Side-chain choices for an antibody against a Streptomyces carrier domain

This site asks a binder to handle mixed chemistry in a small space: nonpolar helical surface lies beside acidic side chains and exposed backbone, and covering any of those polar groups means displacing their water. The target is a carrier domain-containing protein from Streptomyces, and the binder is an antibody Fv.

Target sequence: MNDTARQYDAVIREALVTHSDLGDTAREVDRDADLYAIGLTSLHSVRVLLSVEDALGVEIPEQHVGRALFSSIGHFNDVLLDITGSTSGAAR

Starting design: VH: QVQLVQSGAEVKKPGASVKVSCKASGYISPFSNMHWVRQAPGQGLEWMGRILPNFNIIKYAPRLQDRVTMTRDTSTSTVYMELSSLRSEDTAVYYCARSDPGTTLEYWGQGTTVTVSS VL: DVVMTQSPLSLPVTLGQPASISCKSSQSLLYLGGTTALHWFQQRPGQSPRRLIYKVSNRSSGVPDRFSGSGSGTDFTLKISRVEAEDVGVYYCMQDLGGLDTFGQGTRLEIK

Backbone model:
Amino acid sequence: MNDTARQYDAVIREALVTHSDLGDTAREVDRDADLYAIGLTSLHSVRVLLSVEDALGVEIPEQHVGRALFSSIGHFNDVLLDITGSTSGAAR
Amino acid sequence: QVQLVQSGAEVKKPGASVKVSCKASGYISPFSNMHWVRQAPGQGLEWMGRILPNFNIIKYAPRLQDRVTMTRDTSTSTVYMELSSLRSEDTAVYYCARSDPGTTLEYWGQGTTVTVSS
Amino acid sequence: DVVMTQSPLSLPVTLGQPASISCKSSQSLLYLGGTTALHWFQQRPGQSPRRLIYKVSNRSSGVPDRFSGSGSGTDFTLKISRVEAEDVGVYYCMQDLGGLDTFGQGTRLEIK
């Protein structure tokens, strides 16, 4: 995982700690874990999204906005890397 | 009661570099962004960039990106702006300013005057 | 880059009279979440800038209610209902949509 991916991972986890009922669990959860299965609600996911966008100064395109965005921390991170042109050495 | 305290005035020659510090005190959110904004004499405000210190995520204004470097020291709650290859046009007051979640540029430092002269 | 254009650039006003400052953006400042990324700052002579209004119409703490902001899309206005001597200074609009913040040119308010 490149430095940008690590940075975005930390931002996402801290937003989940702050804006969802997951709390400190979000710091430990596996990047591929189903966030809804461990308690993320739709309301809290919106707050998490807005917090991450505000902190990073980005706007996630409408095509990525939806329930699937929060399927895992890893997926959310991959979307951020794609929209900021920060994709690591792994192609496609 | 957030306070932003900047380092003192600097006088530099063309071609040198300057590094200005901004120390934050009071409540600090992990999502706070620190901005640098400068103002040449008699001119308007120019945004230089921002750093998200807790995550070391930085965005520079495109016009300055080749000459500006922003860094931080999280243990002292301090951010730094370094401007290299100084020109007389870089003579300005340099402000740090802070954005918290849901707010924009709410807190401002006192400003640091940088004078670039032969 | 989002260009912010203020008018007028110089605004002499008689004490007690209203003042109005226009700010136009080169593109819509509406966030996906429904808020608008337009803010107003005041800089009194010899002082650091101070945020007056955020997200179009919200007054910052300690800002008198004679200051109000309005607008949408690309057209925004700052109004001072009754100018006081302490209002002398330069007023800036600013946008923070996306990654690159930009200020307007500033409007110098003076008492005539």

All structures and outcomes here are computed by a predictive model, with nothing measured at the bench. Binder residues carry H: or L: for the heavy or light chain, target residues have no prefix, and numbering is sequential along each chain.

At the start, the heavy chain makes most of the contacts. In CDR-H1, H:P30 and H:F31 lie against E14. CDR-H2 covers nonpolar surface with H:L52, H:F55 and H:I57, the last resting on Q7, Y8 and L56. H:N33, H:R50 and L:G99 hydrogen-bond to the target backbone from A55 to G57. Each mutant is made from, and compared with, the working design, meaning the best one so far.

H:F55Y adds a hydroxyl to a ring that rests on A10, V11 and E14. By the model, the mutant is far less likely to bind, and it is set aside. It has no reliable predicted placement, but a fair inference is that this patch lacks the room or the polar partner for a hydroxyl.

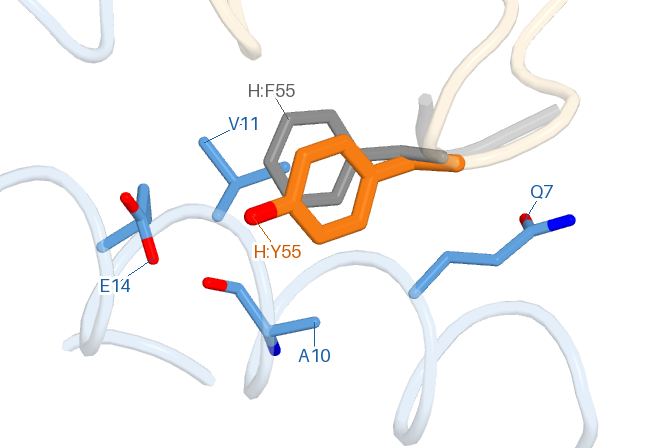
H:F55Y is overlaid on the earlier pose near Q7, A10, V11 and E14, with the old side chain gray, the new one orange and target residues blue. These views use one predicted model apiece and draw its polar contacts as dashes; the discussion ignores those that don't recur across predictions.

H:L52H puts an imidazole in place of the leucine that touches A55. This is expected to hurt badly, so leucine stays. The model cannot settle on a complex, perhaps because a polar ring is costly to bury against an alanine methyl group.

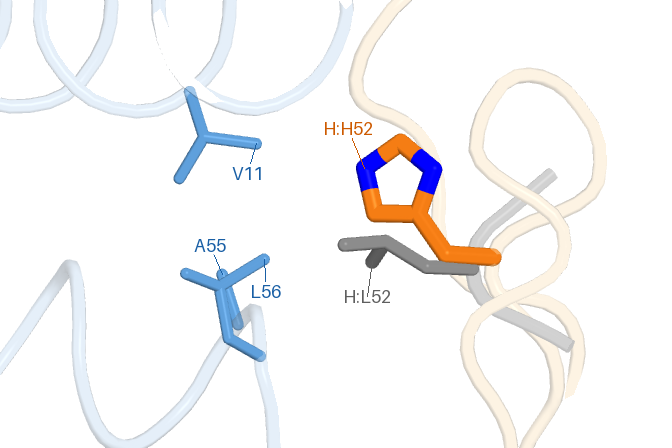
H:L52H is shown with V11, A55 and L56.

In CDR-L1, L:L32I rearranges a leucine that only grazes E59, I60 and V65. The mutant is inferior by the score and is dropped. Its position on the target is uncertain, and such faint original contacts do not explain the loss.

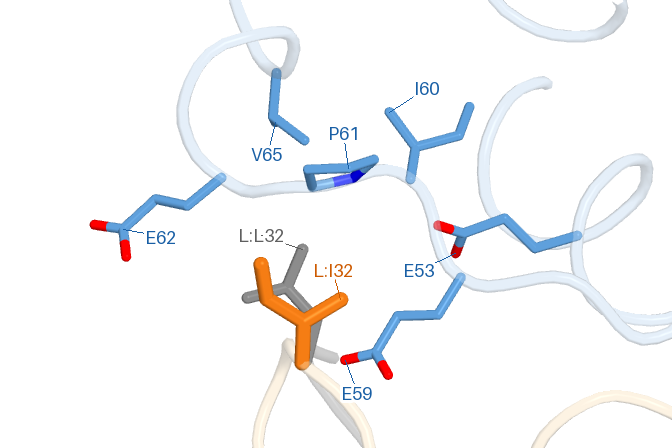
L:L32I appears beside E53, E59 through E62, and V65.

H:N56T changes a CDR-H2 residue whose backbone hydrogen-bonds to Q7. Binding becomes much less likely by the model, and asparagine is retained. No dependable complex emerges. Since the original bond uses the backbone, threonine's branch close to the main chain may act by disturbing the loop's shape.

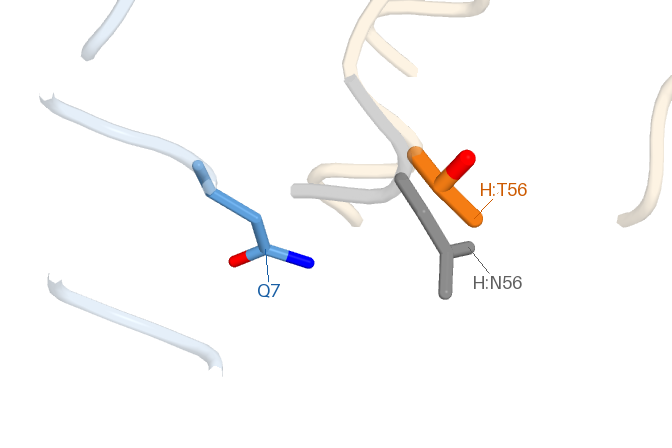
H:N56T is drawn with Q7.

H:L52W returns to the leucine against A55, this time with tryptophan. It is far inferior by the score, with no trustworthy placement, and the working design stands. Taken with histidine, it suggests a space that suits a compact aliphatic group better than a rigid ring.

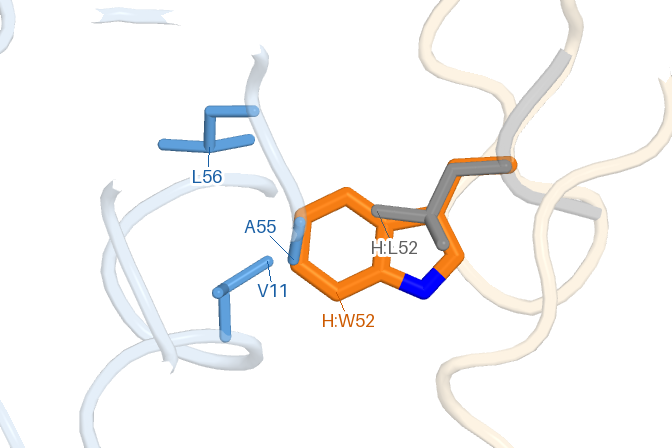
H:L52W is overlaid on the earlier pose beside V11, A55 and L56.

L:G98R gives a long, positive side chain to a CDR-L3 position that just brushes G57. The replacement is expected to help, and it enters the working design. The arginine forms a salt bridge with E59, while L:L32 now lies against E59 and makes a backbone hydrogen bond to it. The gain plausibly comes from charge pairing, closer seating of the light chain, or both.

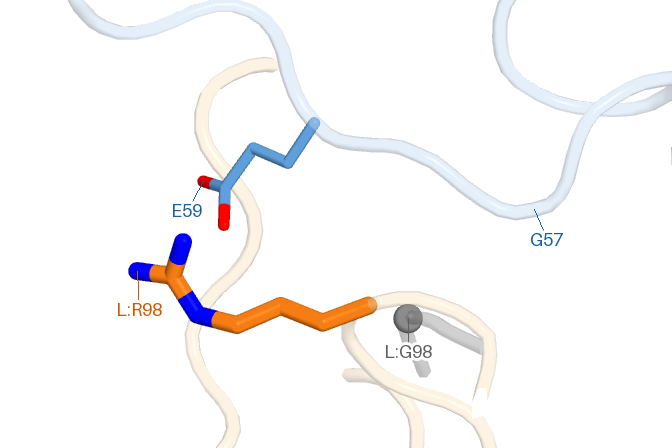
L:G98R is shown with G57 and E59.

H:R50I + L:L32I + L:R98Q alters the arginine bonded to the backbone of L56, the leucine now contacting E59, E62 and V65, and the arginine paired with E59. The model finds this mutant far less likely to bind, and none of it is kept. There is no credible complex to inspect. Losing both arginines' polar contacts is a likely cost, but L:L32I is unfavorable alone in the starting design, so the blame cannot be divided.

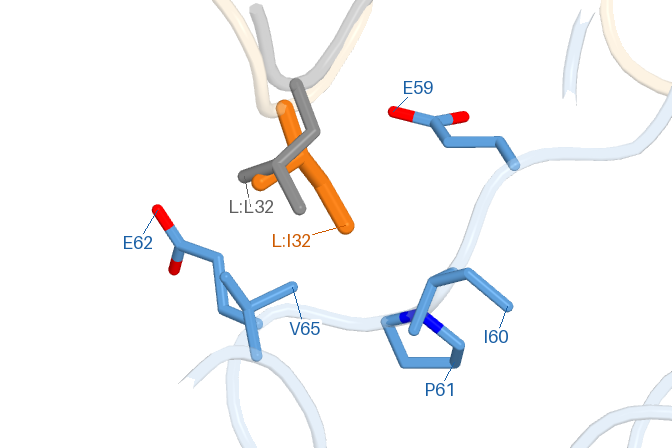
L:L32I from the combined mutant is overlaid on the earlier pose near E59 through E62 and V65.

H:N56Q lengthens by one methylene the residue whose backbone bonds to Q7. It is expected to hurt and is not adopted. The hydrogen bond survives, so the contacts leave the loss unexplained. With threonine also disfavored, asparagine may best support this turn of the loop.

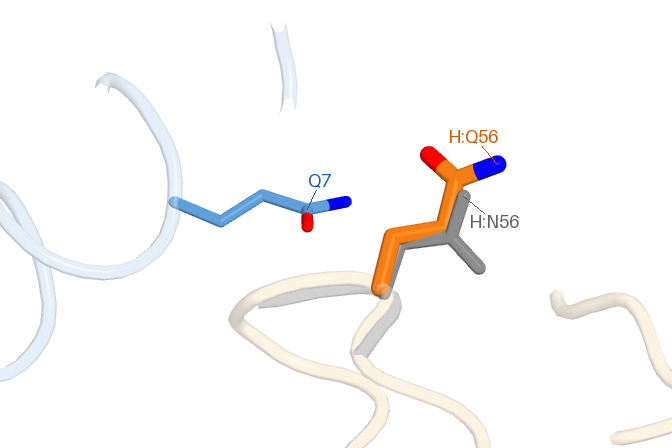
H:N56Q appears next to Q7.

H:R50Q + H:F55R + L:Y31R changes the arginine at the L56 backbone, the ring on A10, V11 and E14, and a tyrosine that lies against E53 and E59 and bonds to the backbone of V58. By the score the combination is far inferior, and it is discarded. The model gives no firm placement. Putting charge on the nonpolar patch or shortening H:R50 could be responsible, though neither is isolated.

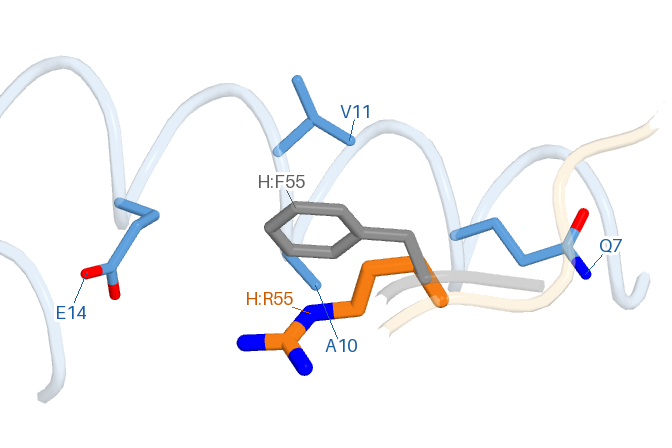
H:F55R from the combined mutant is overlaid on the earlier pose with Q7, A10, V11 and E14.

L:G33R places arginine at a CDR-L1 glycine with no consistent target contact. This mutant is far more likely to bind, by the model, and becomes the working design. The new side chain lies along L49, L50 and E53, forms a salt bridge with E53 and hydrogen-bonds to the backbone of I60. Arginine probably suits the spot because both its parts find partners: methylenes against leucines, and guanidinium against a carboxylate and a carbonyl.

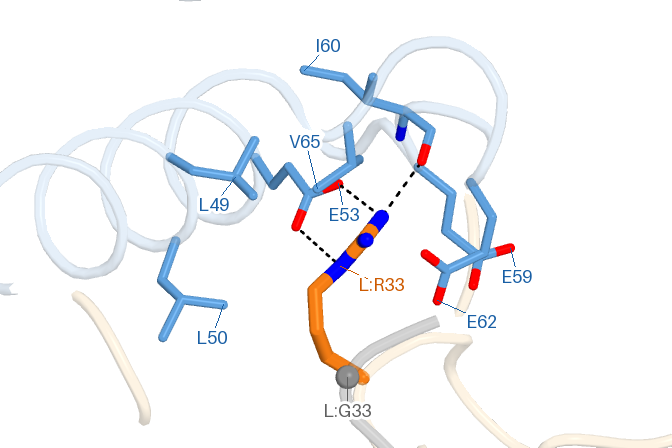
L:G33R is shown among L49, L50, E53, E59, I60, E62 and V65.

H:N33F exchanges the amide that bonds to the backbone of A55 for a phenyl ring. The replacement is expected to hurt severely, so asparagine remains. The complex can no longer be modelled with confidence. Phenylalanine cannot supply that side-chain hydrogen bond, and its bulk may also block close approach.

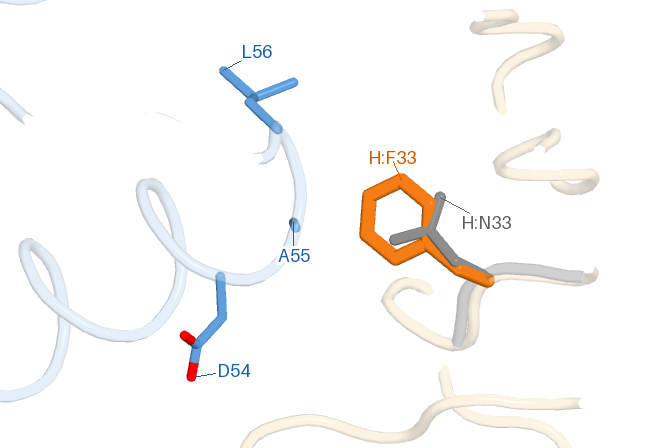
H:N33F is overlaid on the earlier pose beside D54, A55 and L56.

H:F31L swaps the ring covering E14, A15 and A55 for a smaller hydrophobe. The score is essentially level, and the working design keeps phenylalanine. Leucine reaches the same residues, and H:F55 gains a backbone hydrogen bond to Q7. Nonpolar coverage appears to matter more here than aromaticity.

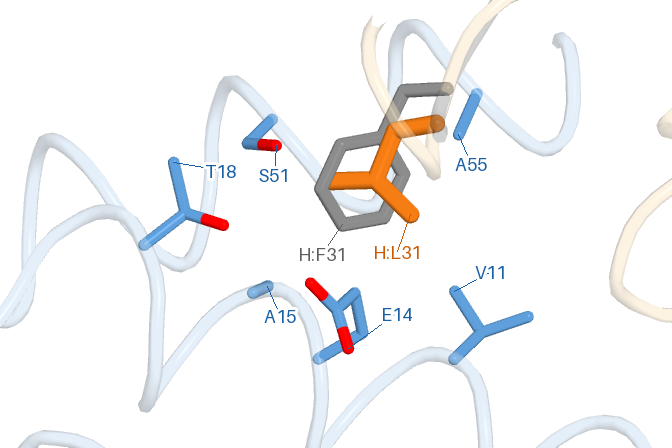
H:F31L is drawn with V11, E14, A15, T18, S51 and A55.

In CDR-H3, H:P101H replaces a proline in marginal contact with D54. By the model, binding is about as likely as before, and proline stays. Histidine reaches S51, but that contact seems to add little on balance.

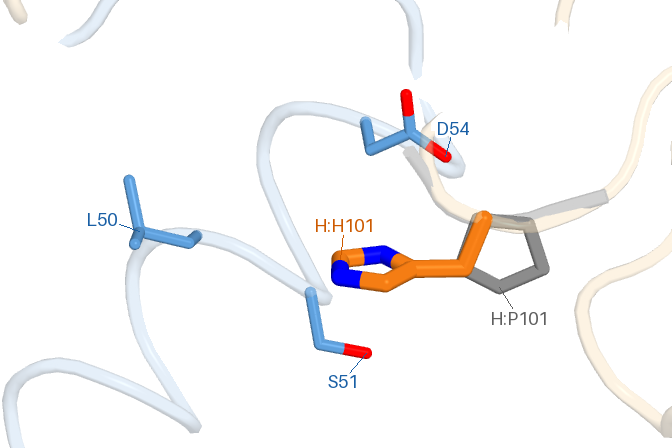
H:P101H appears near L50, S51 and D54.

H:T104S + H:E106Q + L:Y31R changes two CDR-H3 residues that make no lasting target contact, along with the tyrosine now hydrogen-bonded to E53 and lying against E53 and E59. The mutant is superior by the score, and all three replacements carry forward. L:R31 rests on E59 without a salt bridge, and the heavy-chain pair still makes no steady contact. Removing a negative charge and adding a positive one may suit this acidic surface, but no single replacement can be credited.

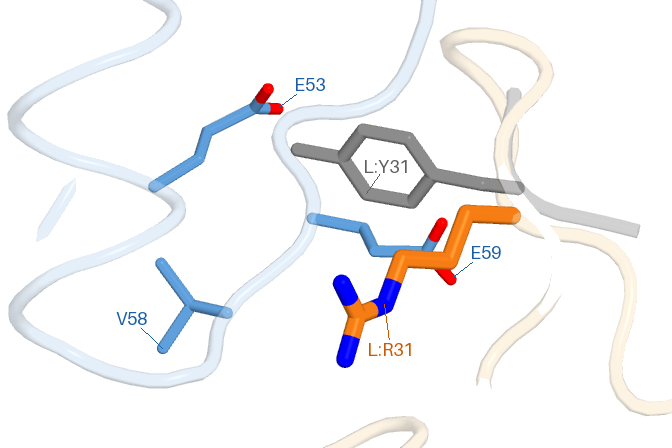
L:Y31R from the combined mutant is shown with E53, V58 and E59.

H:F31E brings a carboxylate to the position covering E14, A15 and A55. The model rates binding less likely, so phenylalanine is kept. Glutamate hydrogen-bonds to H19 and S51 instead. Those bonds apparently do not repay the loss of packing that phenylalanine and leucine both provide, and nearby E14 may repel the charge.

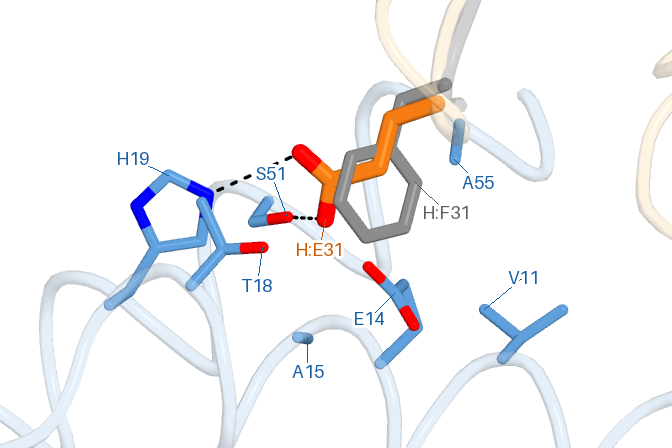
H:F31E is drawn with V11, E14, A15, T18, H19, S51 and A55.

L:R98S trims the arginine paired with E59 to serine. It is expected neither to help nor to hurt appreciably, and the working design is unchanged. Serine only skims G57, so the salt bridge appears dispensable in this background. The CDR-L1 arginines may now hold the acidic face well enough, or part of the earlier gain may come simply from replacing a flexible glycine.

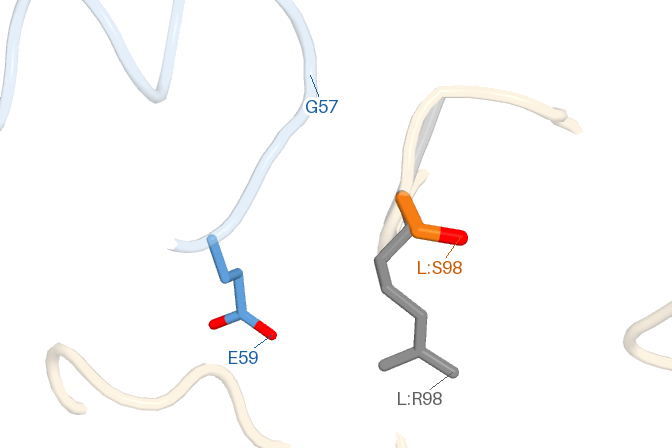
L:R98S is shown beside G57 and E59.

The best design overall is H:T104S + H:E106Q + L:Y31R + L:G33R + L:G98R. By the model it is far more likely to bind than the start, and its interface is predicted with confidence.

Final design: VH: QVQLVQSGAEVKKPGASVKVSCKASGYISPFSNMHWVRQAPGQGLEWMGRILPNFNIIKYAPRLQDRVTMTRDTSTSTVYMELSSLRSEDTAVYYCARSDPGTSLQYWGQGTTVTVSS VL: DVVMTQSPLSLPVTLGQPASISCKSSQSLLRLRGTTALHWFQQRPGQSPRRLIYKVSNRSSGVPDRFSGSGSGTDFTLKISRVEAEDVGVYYCMQDLRGLDTFGQGTRLEIK

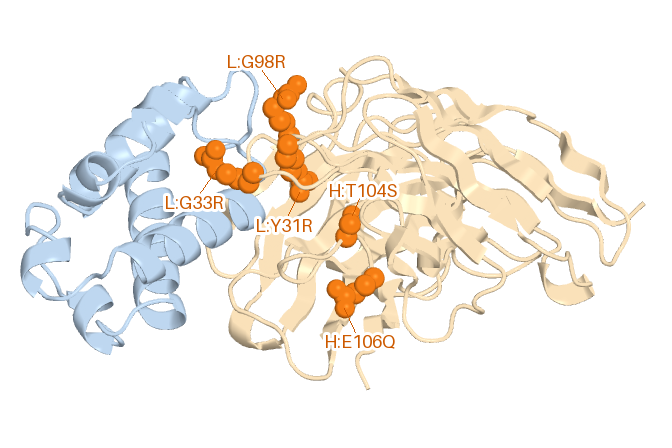
The whole final complex has the target in pale blue, the binder in pale orange and the side chains that differ from the start as orange spheres.

The predictions favor a heavy chain that fits the helical surface closely. That means phenylalanine at H:55 over A10 and V11, leucine at H:52 against A55, and phenylalanine or leucine at H:31. H:P30 and H:I57 add packing and the H:G102 backbone bonds to D54, though none of these is varied. Asparagine is preferred at H:33 and H:56. H:R50 is worth retaining for its bond to the L56 backbone, although it is only changed in combinations.

On the light chain, the predictions favor positive charge facing E53, E59 and E62. The strongest case is arginine at L:33, which in the final complex pairs with E53 and E62, lies on L50 and bonds to the I60 backbone. Leucine is preferred at L:32, arginine at L:31 has support only within a combination, and L:98 accepts serine once those arginines are present. The replacements to avoid are rings at H:52 or H:33, a hydroxyl on the H:55 ring, an acid at H:31, threonine or glutamine at H:56, and isoleucine at L:32.